Side-chain replacements in a nanobody designed against a PqqD family protein

A tryptophan set in a loop between a glutamine and a proline is the most distinctive residue of this site, which lies on an HPr-rel-A system PqqD family protein from Burkholderiales. The binder is a nanobody of 121 residues, and both chains are numbered sequentially, without an antibody numbering scheme. All structures and changes in binding described here are computed predictions, not experimental observations.

Target sequence, possibly a single domain: MAHWQLNELAVLHWRQWQDEWVIFDESSGQTLVADALMAASLMALEEGALSLTELEAQVRDDLQWPASEMLAPRIVTGLEFLSGLGLVRAENP

Starting nanobody: QVQLVESGGGLVQAGGSLRLSCAASGFTSGILNMAWYRQAPGKEREWVAAIASGSGITRYADSVKGRFTISRDNAKNTVYLQMNSLKPEDTAVYYCNVKSVVSRRRSAAYWGQGTQVTVSA

On the target, the loop of Gln64, Trp65 and Pro66 follows a helical stretch containing Asp61, Asp62 and Leu63. The site also takes in Trp21 on a strand, Asp19 in a nearby loop, and Ala36 and Met43 on a helix. The nanobody meets this surface with all three CDR loops and several framework residues. Each mutant is made from, and compared with, the best design so far, called the working design.

1. R59K is predicted to weaken binding greatly. In CDR2 of the starting design, Arg59 hydrogen-bonds to the backbone of the target's Leu63 and rests against Trp65 and Pro66. With lysine, the binder cannot be placed reliably. Positive charge alone is evidently insufficient, and the broad, flat end of arginine may suit this loop better than a narrow amine does.

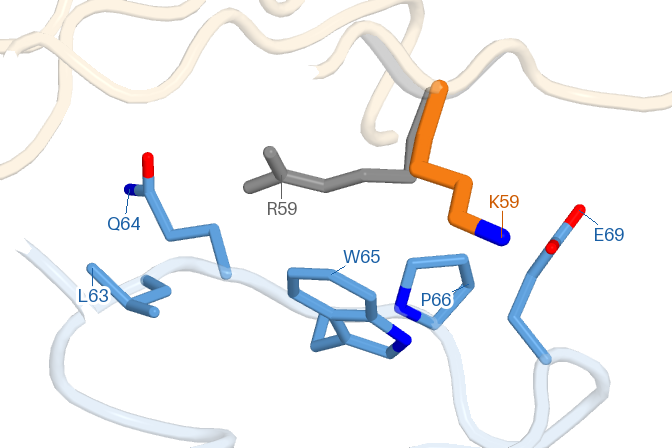
R59K laid onto the earlier design's pose near target residues Leu63 to Pro66 and Glu69, with the old side chain gray, the new one orange and the target blue. Throughout, dashed lines are the polar contacts of just the one model drawn; the text goes by what most predictions agree on, which may be fewer bonds.

2. With L32F+G54D+S107G, the modelled interaction gets much weaker, and no dependable complex emerges. Originally, Leu32 in CDR1 sits against the target's Trp21, Ala36 and Asp62, the Gly54 backbone in CDR2 hydrogen-bonds to Asp19, and Ser107 in CDR3 hydrogen-bonds to Asp62. Crowding by the ring, a new acid beside Asp19 and the missing hydroxyl are all possible causes, and they cannot be separated.

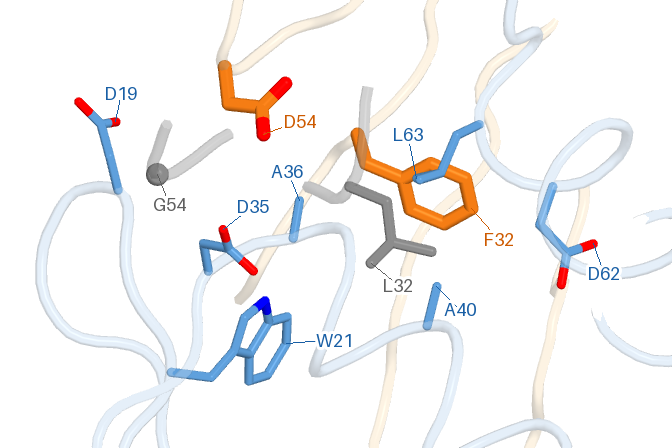
L32F and G54D, with target residues including Asp19, Trp21, Ala36 and Asp62.

3. N33S is predicted to strengthen binding. Like asparagine, serine at this CDR1 position touches the target's Leu63 and hydrogen-bonds to Gln64, but its backbone partner is Asp62 instead of Leu63. Elsewhere, the binder's Leu32 reaches Met43, and Arg59 trades its bond to Leu63 for a salt bridge with Glu69. Ser53 loses its backbone bond to Ala36, and Tyr37 no longer packs against Gln64. The shorter polar side chain may let the interface settle more favorably, and this mutant becomes the working design.

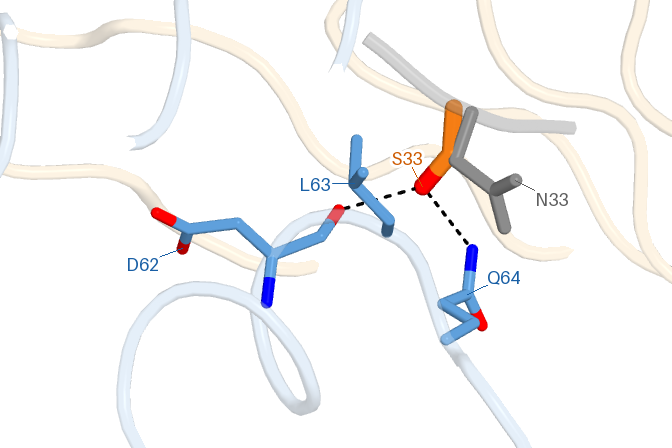
N33S beside the target's Asp62, Leu63 and Gln64.

4. S33G is predicted to impair binding severely, leaving the binder's placement uncertain. Glycine has no hydroxyl to offer the target's Asp62 backbone or Gln64, and no side chain to lay against Leu63. It may also make CDR1 more flexible.

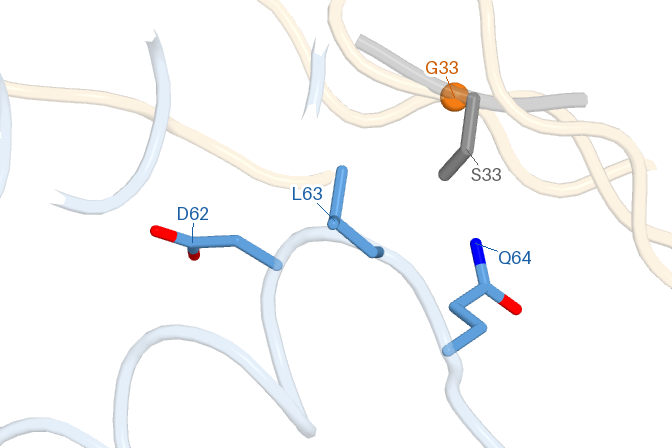
S33G with target residues Asp62, Leu63 and Gln64.

5. The modelled interaction gets far weaker with A50N. Ala50, in the binder's CDR2, only grazes the target's Leu63 and Gln64, and the mutant has no trustworthy pose. So little contact does not explain the loss, although a larger, polar side chain may lack room here.

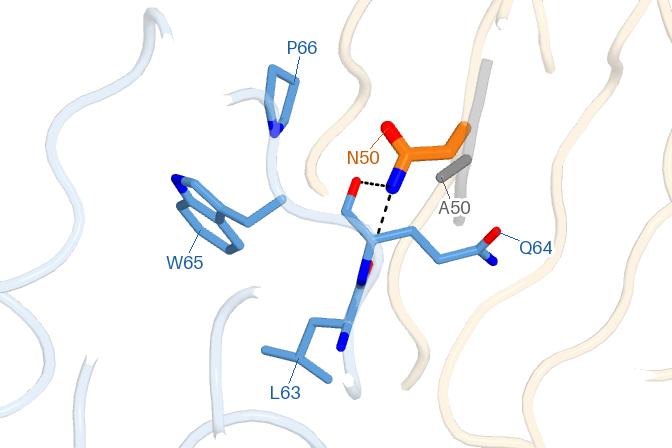
A50N near the target's Leu63, Gln64, Trp65 and Pro66.

6. S29A leaves predicted binding essentially unchanged. Serine and alanine at this CDR1 position both just brush the target's Trp21, so the hydroxyl appears to contribute little. The working design keeps serine.

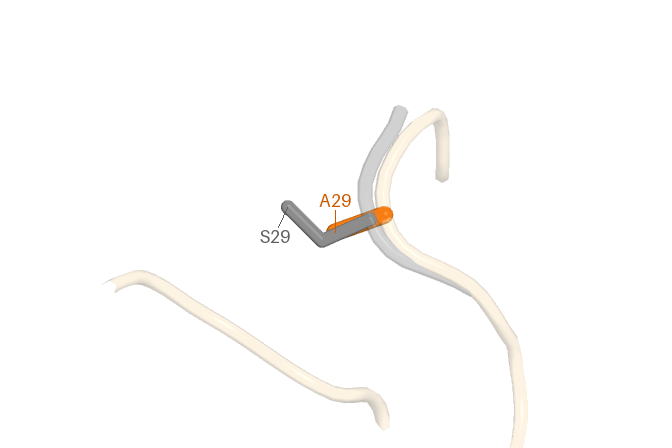
S29A, with no target residue near enough to be drawn.

7. S33A is predicted to weaken binding, and the mutant's position on the target is unresolved. Alanine is close to serine in size, but its methyl group cannot hydrogen-bond to the target's Asp62 backbone or Gln64. Smallness alone therefore seems insufficient.

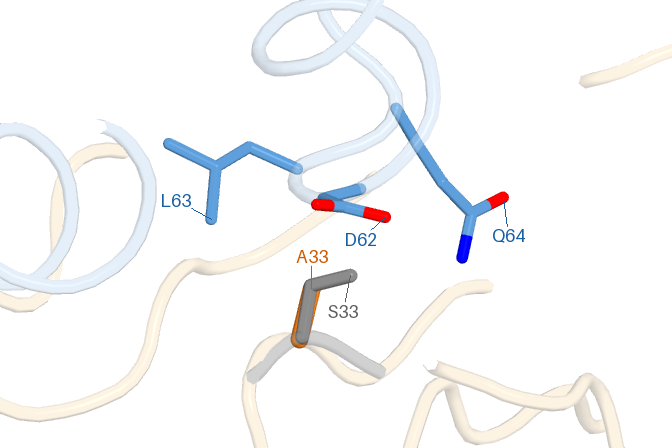
S33A next to the target's Asp62, Leu63 and Gln64.

8. Under S33V, the modelled interaction gets much weaker, again without a credible pose. Valine also lacks the hydroxyl, and it brings a branched hydrocarbon up to polar groups on the target's Asp62 and Gln64. That awkward bulk could explain why it fares worse than alanine.

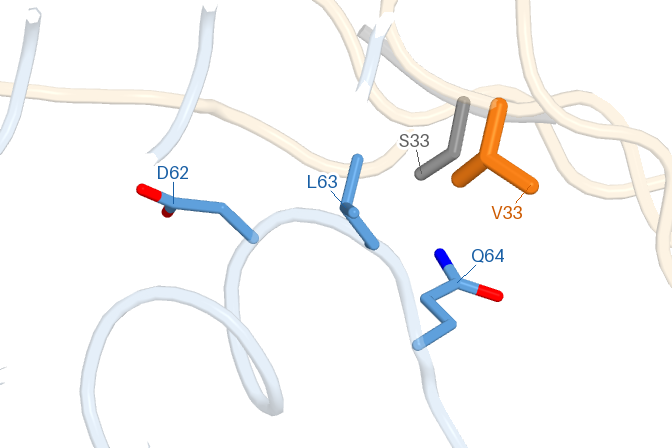
S33V and the target stretch from Asp62 to Gln64.

9. K99N is predicted to impair binding heavily. From CDR3, Lys99 forms a salt bridge with the target's Asp61, hydrogen-bonds to that residue's backbone and lies along Asp62 and Gln64. The mutant yields no reliable complex. Asparagine is shorter and neutral, so it probably lacks both the reach and the charge that suit this acidic stretch.

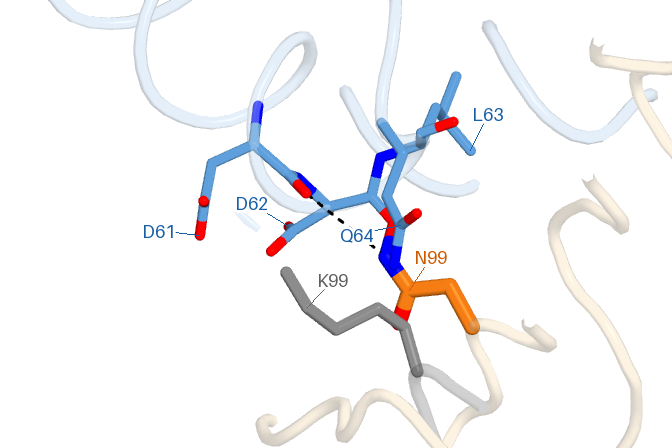
K99N facing target residues Asp61, Asp62, Leu63 and Gln64.

10. N97D is predicted to weaken binding. Asn97 in CDR3 hydrogen-bonds to the target's Gln64, whereas aspartate hardly reaches it. The two side chains have nearly the same shape, which points to the loss of the amide donor, or the added negative charge, as the likely cause.

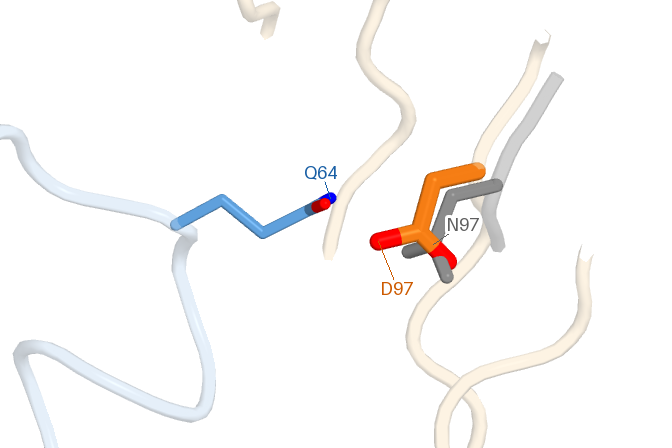
N97D with the target's Gln64.

11. With R59F, the modelled interaction gets stronger. In the working design, Arg59 contacts the target's Pro66 and forms a salt bridge with Glu69, but it also lies close to the like-charged Arg74. Phenylalanine gives up the salt bridge, still touches Pro66 and Glu69, and adds packing against Trp65. A flat, neutral ring plausibly fits the tryptophan and proline while avoiding repulsion, advantages that lysine lacks. Phe59 is carried forward.

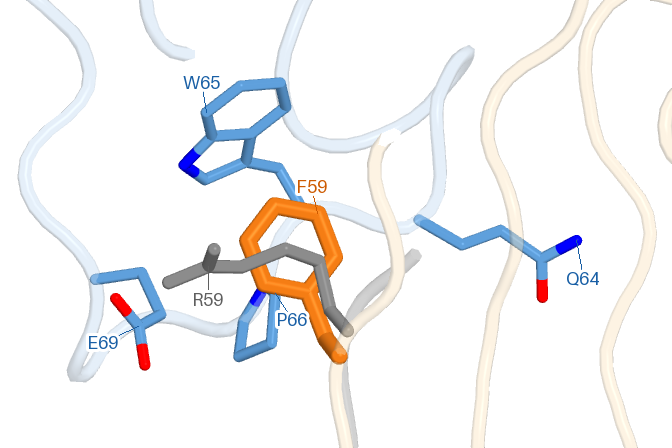
R59F beside the target's Gln64, Trp65, Pro66 and Glu69.

12. S33A, now made alongside Phe59, is again predicted to impair binding. This time the complex can be interpreted: alanine keeps the contact with the target's Leu63 but loses the hydrogen bonds to Gln64 and the Asp62 backbone. This supports the inference that serine's value lies in its polar group.

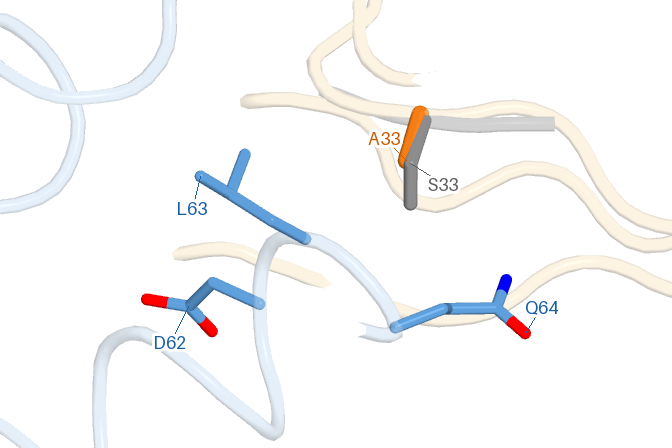
S33A among target residues Asp62, Leu63 and Gln64.

13. S29G makes no appreciable difference to the modelled interaction. The faint contact of the binder's Ser29 with the target's Trp21 disappears at no evident cost, suggesting, as alanine did, that this side chain is dispensable. The replacement is not retained.

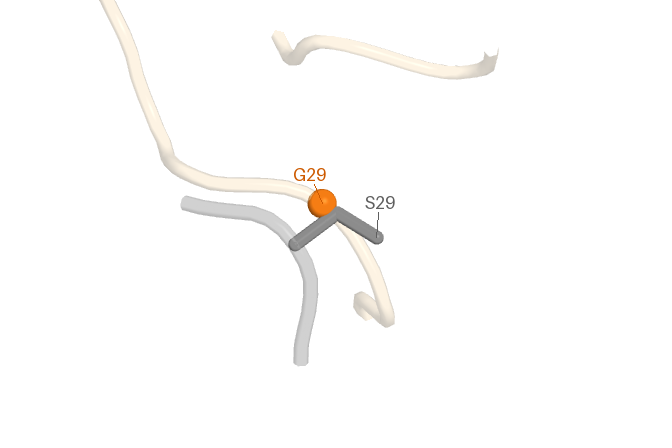
S29G, shown without target residues because none lies close enough.

14. Predicted binding holds steady with I31V. This CDR1 residue hydrogen-bonds to the target's Gln16 through its backbone, and valine does the same. Removing a side-chain carbon would not be expected to disturb such a bond. Ile31 stays in the working design.

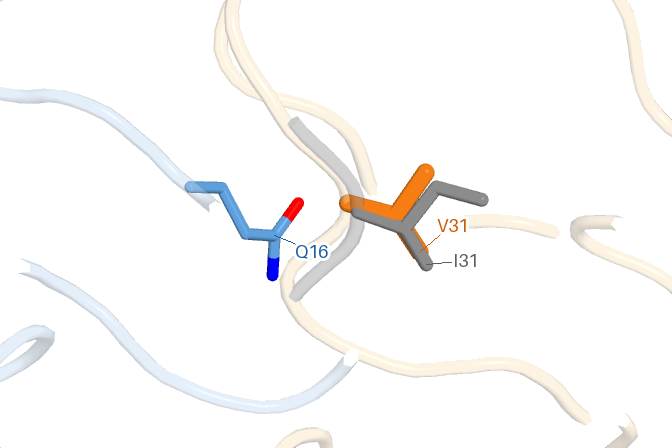
I31V near the target's Gln16.

15. S33N+M34T+A52F is predicted to strengthen binding greatly. In CDR2, Ala52 touches only the target's Leu63, whereas phenylalanine spans Leu63, Trp65 and Pro66. The restored Asn33 hydrogen-bonds to the Leu63 backbone in place of serine's bonds to Asp62 and Gln64. Met34 scarcely meets Gln64, and Thr34 makes no lasting contact. Elsewhere in CDR1, Leu32 shifts from Met43 and Asp62 to Ala36 and Leu63, the Ser29 backbone gains a bond to Trp21, and Ile31 loses its bond to Gln16. Wider nonpolar packing is an attractive explanation, but no replacement is tested alone in this background. All three enter the working design.

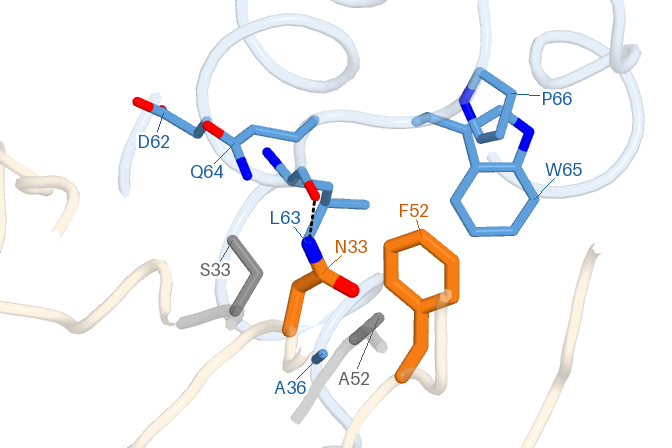
S33N and A52F, with the target's Ala36 and residues Asp62 to Pro66.

16. The modelled interaction gets much weaker with G30P+F52I+S55D. Pro30 in CDR1 presses on the target's Gln16 and Trp21, which glycine only skims, while Ile52 keeps Leu63 and Trp65 but loses Pro66. In CDR2, Ser55 lies against the target's Asp35, so aspartate brings like charges together. The binder's Leu32 and Asn33 gain contacts with Asp62, but the Ser29 bond to Trp21 goes, as does packing by Leu32 on Ala36 and Ser53 on Asp19. Repulsion, reduced coverage and a stiffened CDR1 could each contribute.

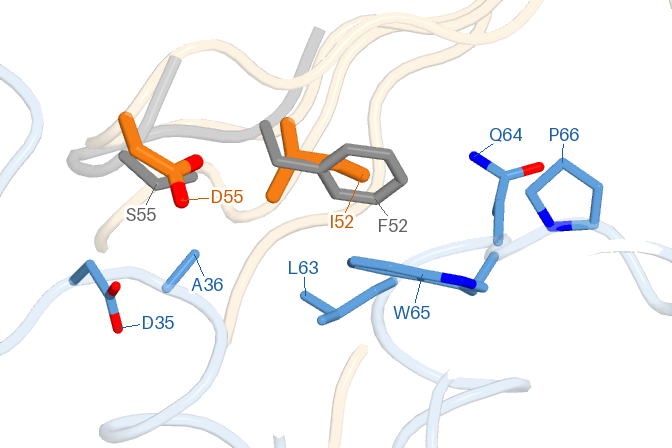
F52I and S55D, with the target's Asp35, Ala36 and residues Leu63 to Pro66.

17. R104P has little effect on predicted binding. Arg104 in CDR3 hydrogen-bonds to the backbone of the target's Leu12 and lies against Trp14, and proline keeps neither contact. Nearby, the binder's Arg105 stops packing on Glu47, while Ser107 gains packing on Asp62. The arginine's contacts appear peripheral, but the replacement offers no gain and is not kept.

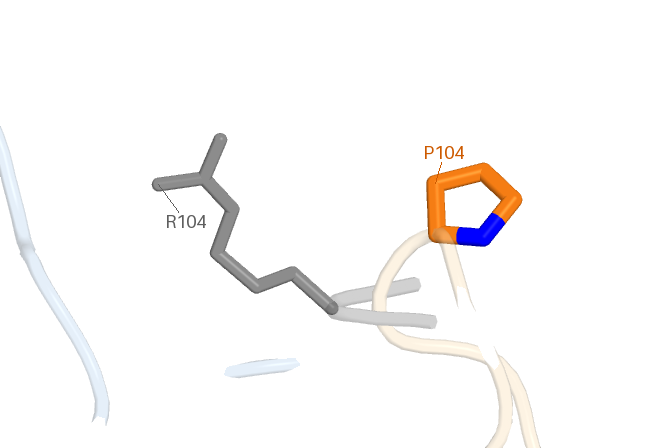
R104P, with the old binder laid onto the new pose and no target residue close enough to draw.

18. With S29T+V101I+R104K, the modelled interaction stays about level. Thr29 preserves the backbone bond to the target's Trp21. In CDR3, Ile101 adds Trp14 to valine's contacts with Trp21 and Met43, while Lys104 gives up Leu12 and Trp14 and only brushes Met43. The replacements may be individually neutral or may offset one another, and the working design stands.

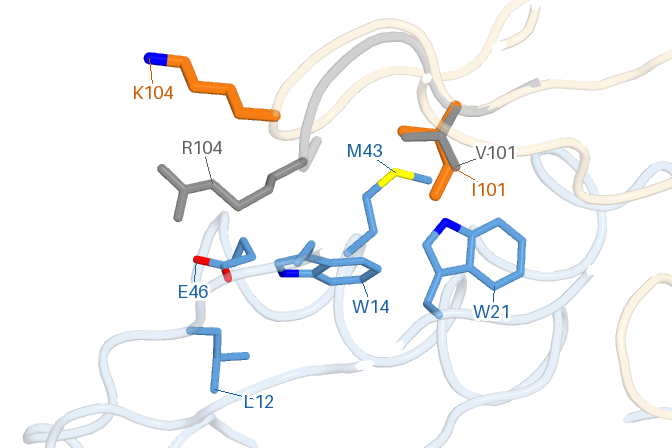
V101I and R104K, with target residues Leu12, Trp14, Trp21, Met43 and Glu46.

19. G54H+F59Q+K99E is predicted to impair binding severely, and no convincing complex is obtained. Histidine adds bulk where the Gly54 backbone bonds to the target's Asp19, and glutamine removes the ring lying on Trp65 and Pro66. Glutamate reverses the charge of Lys99, which here bonds to the backbones of Asp61 and Asp62. Any of these could be damaging, and their shares are unknown.

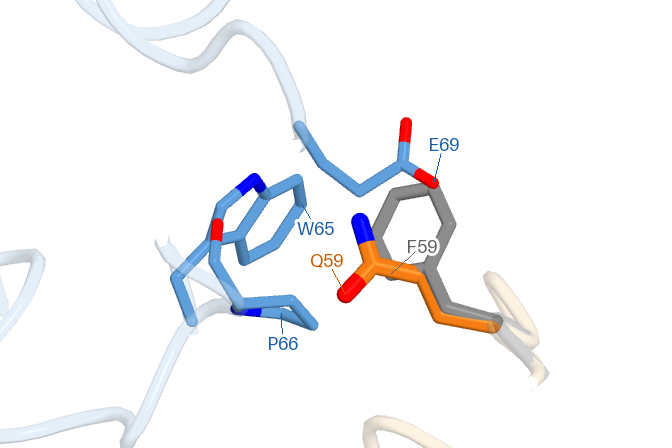
F59Q laid onto the earlier design's pose, beside the target's Trp65, Pro66 and Glu69.

The best design overall is mutant 15. Because position 33 returns to asparagine, it differs from the start only by M34T+A52F+R59F. Its interface is modelled with confidence, and it is predicted to bind far more strongly than the starting nanobody.

Final sequence: QVQLVESGGGLVQAGGSLRLSCAASGFTSGILNTAWYRQAPGKEREWVAAIFSGSGITFYADSVKGRFTISRDNAKNTVYLQMNSLKPEDTAVYYCNVKSVVSRRRSAAYWGQGTQVTVSA

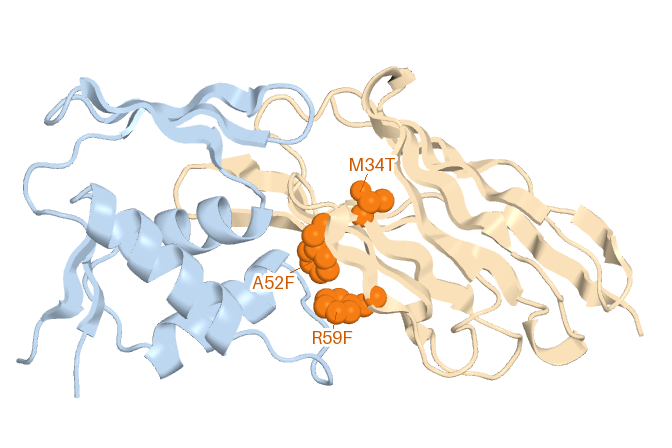
The whole final complex, with the target pale blue, the binder pale orange and the side chains that differ from the start as orange spheres.

For this target, the predictions favor aromatic coverage of Trp65 and Pro66, supported by hydrogen bonds to the stretch from Asp61 to Gln64. Phenylalanine is favored at binder position 59 on direct evidence, and at 52 as part of a combination. Position 33 calls for a compact polar residue: serine is preferred in the starting background, while asparagine accompanies Thr34 and Phe52 in the best design. The long, positive Lys99 suits the acidic stretch, and the neutral amide of Asn97 suits Gln64. Leu32 and Val101 supply nonpolar contact with Trp21, and the Gly54 backbone meets Asp19, although none of these three is varied alone. Positions 29, 31 and 104 tolerate the replacements tried.

The predictions argue against lysine at 59, glycine, alanine or valine at 33, asparagine at 50 or 99, and aspartate at 97. Less certainly, since the evidence comes from combined replacements, they also discourage bulk at 54 and new acidic side chains facing the target's Asp19, Asp35, Asp61 or Asp62.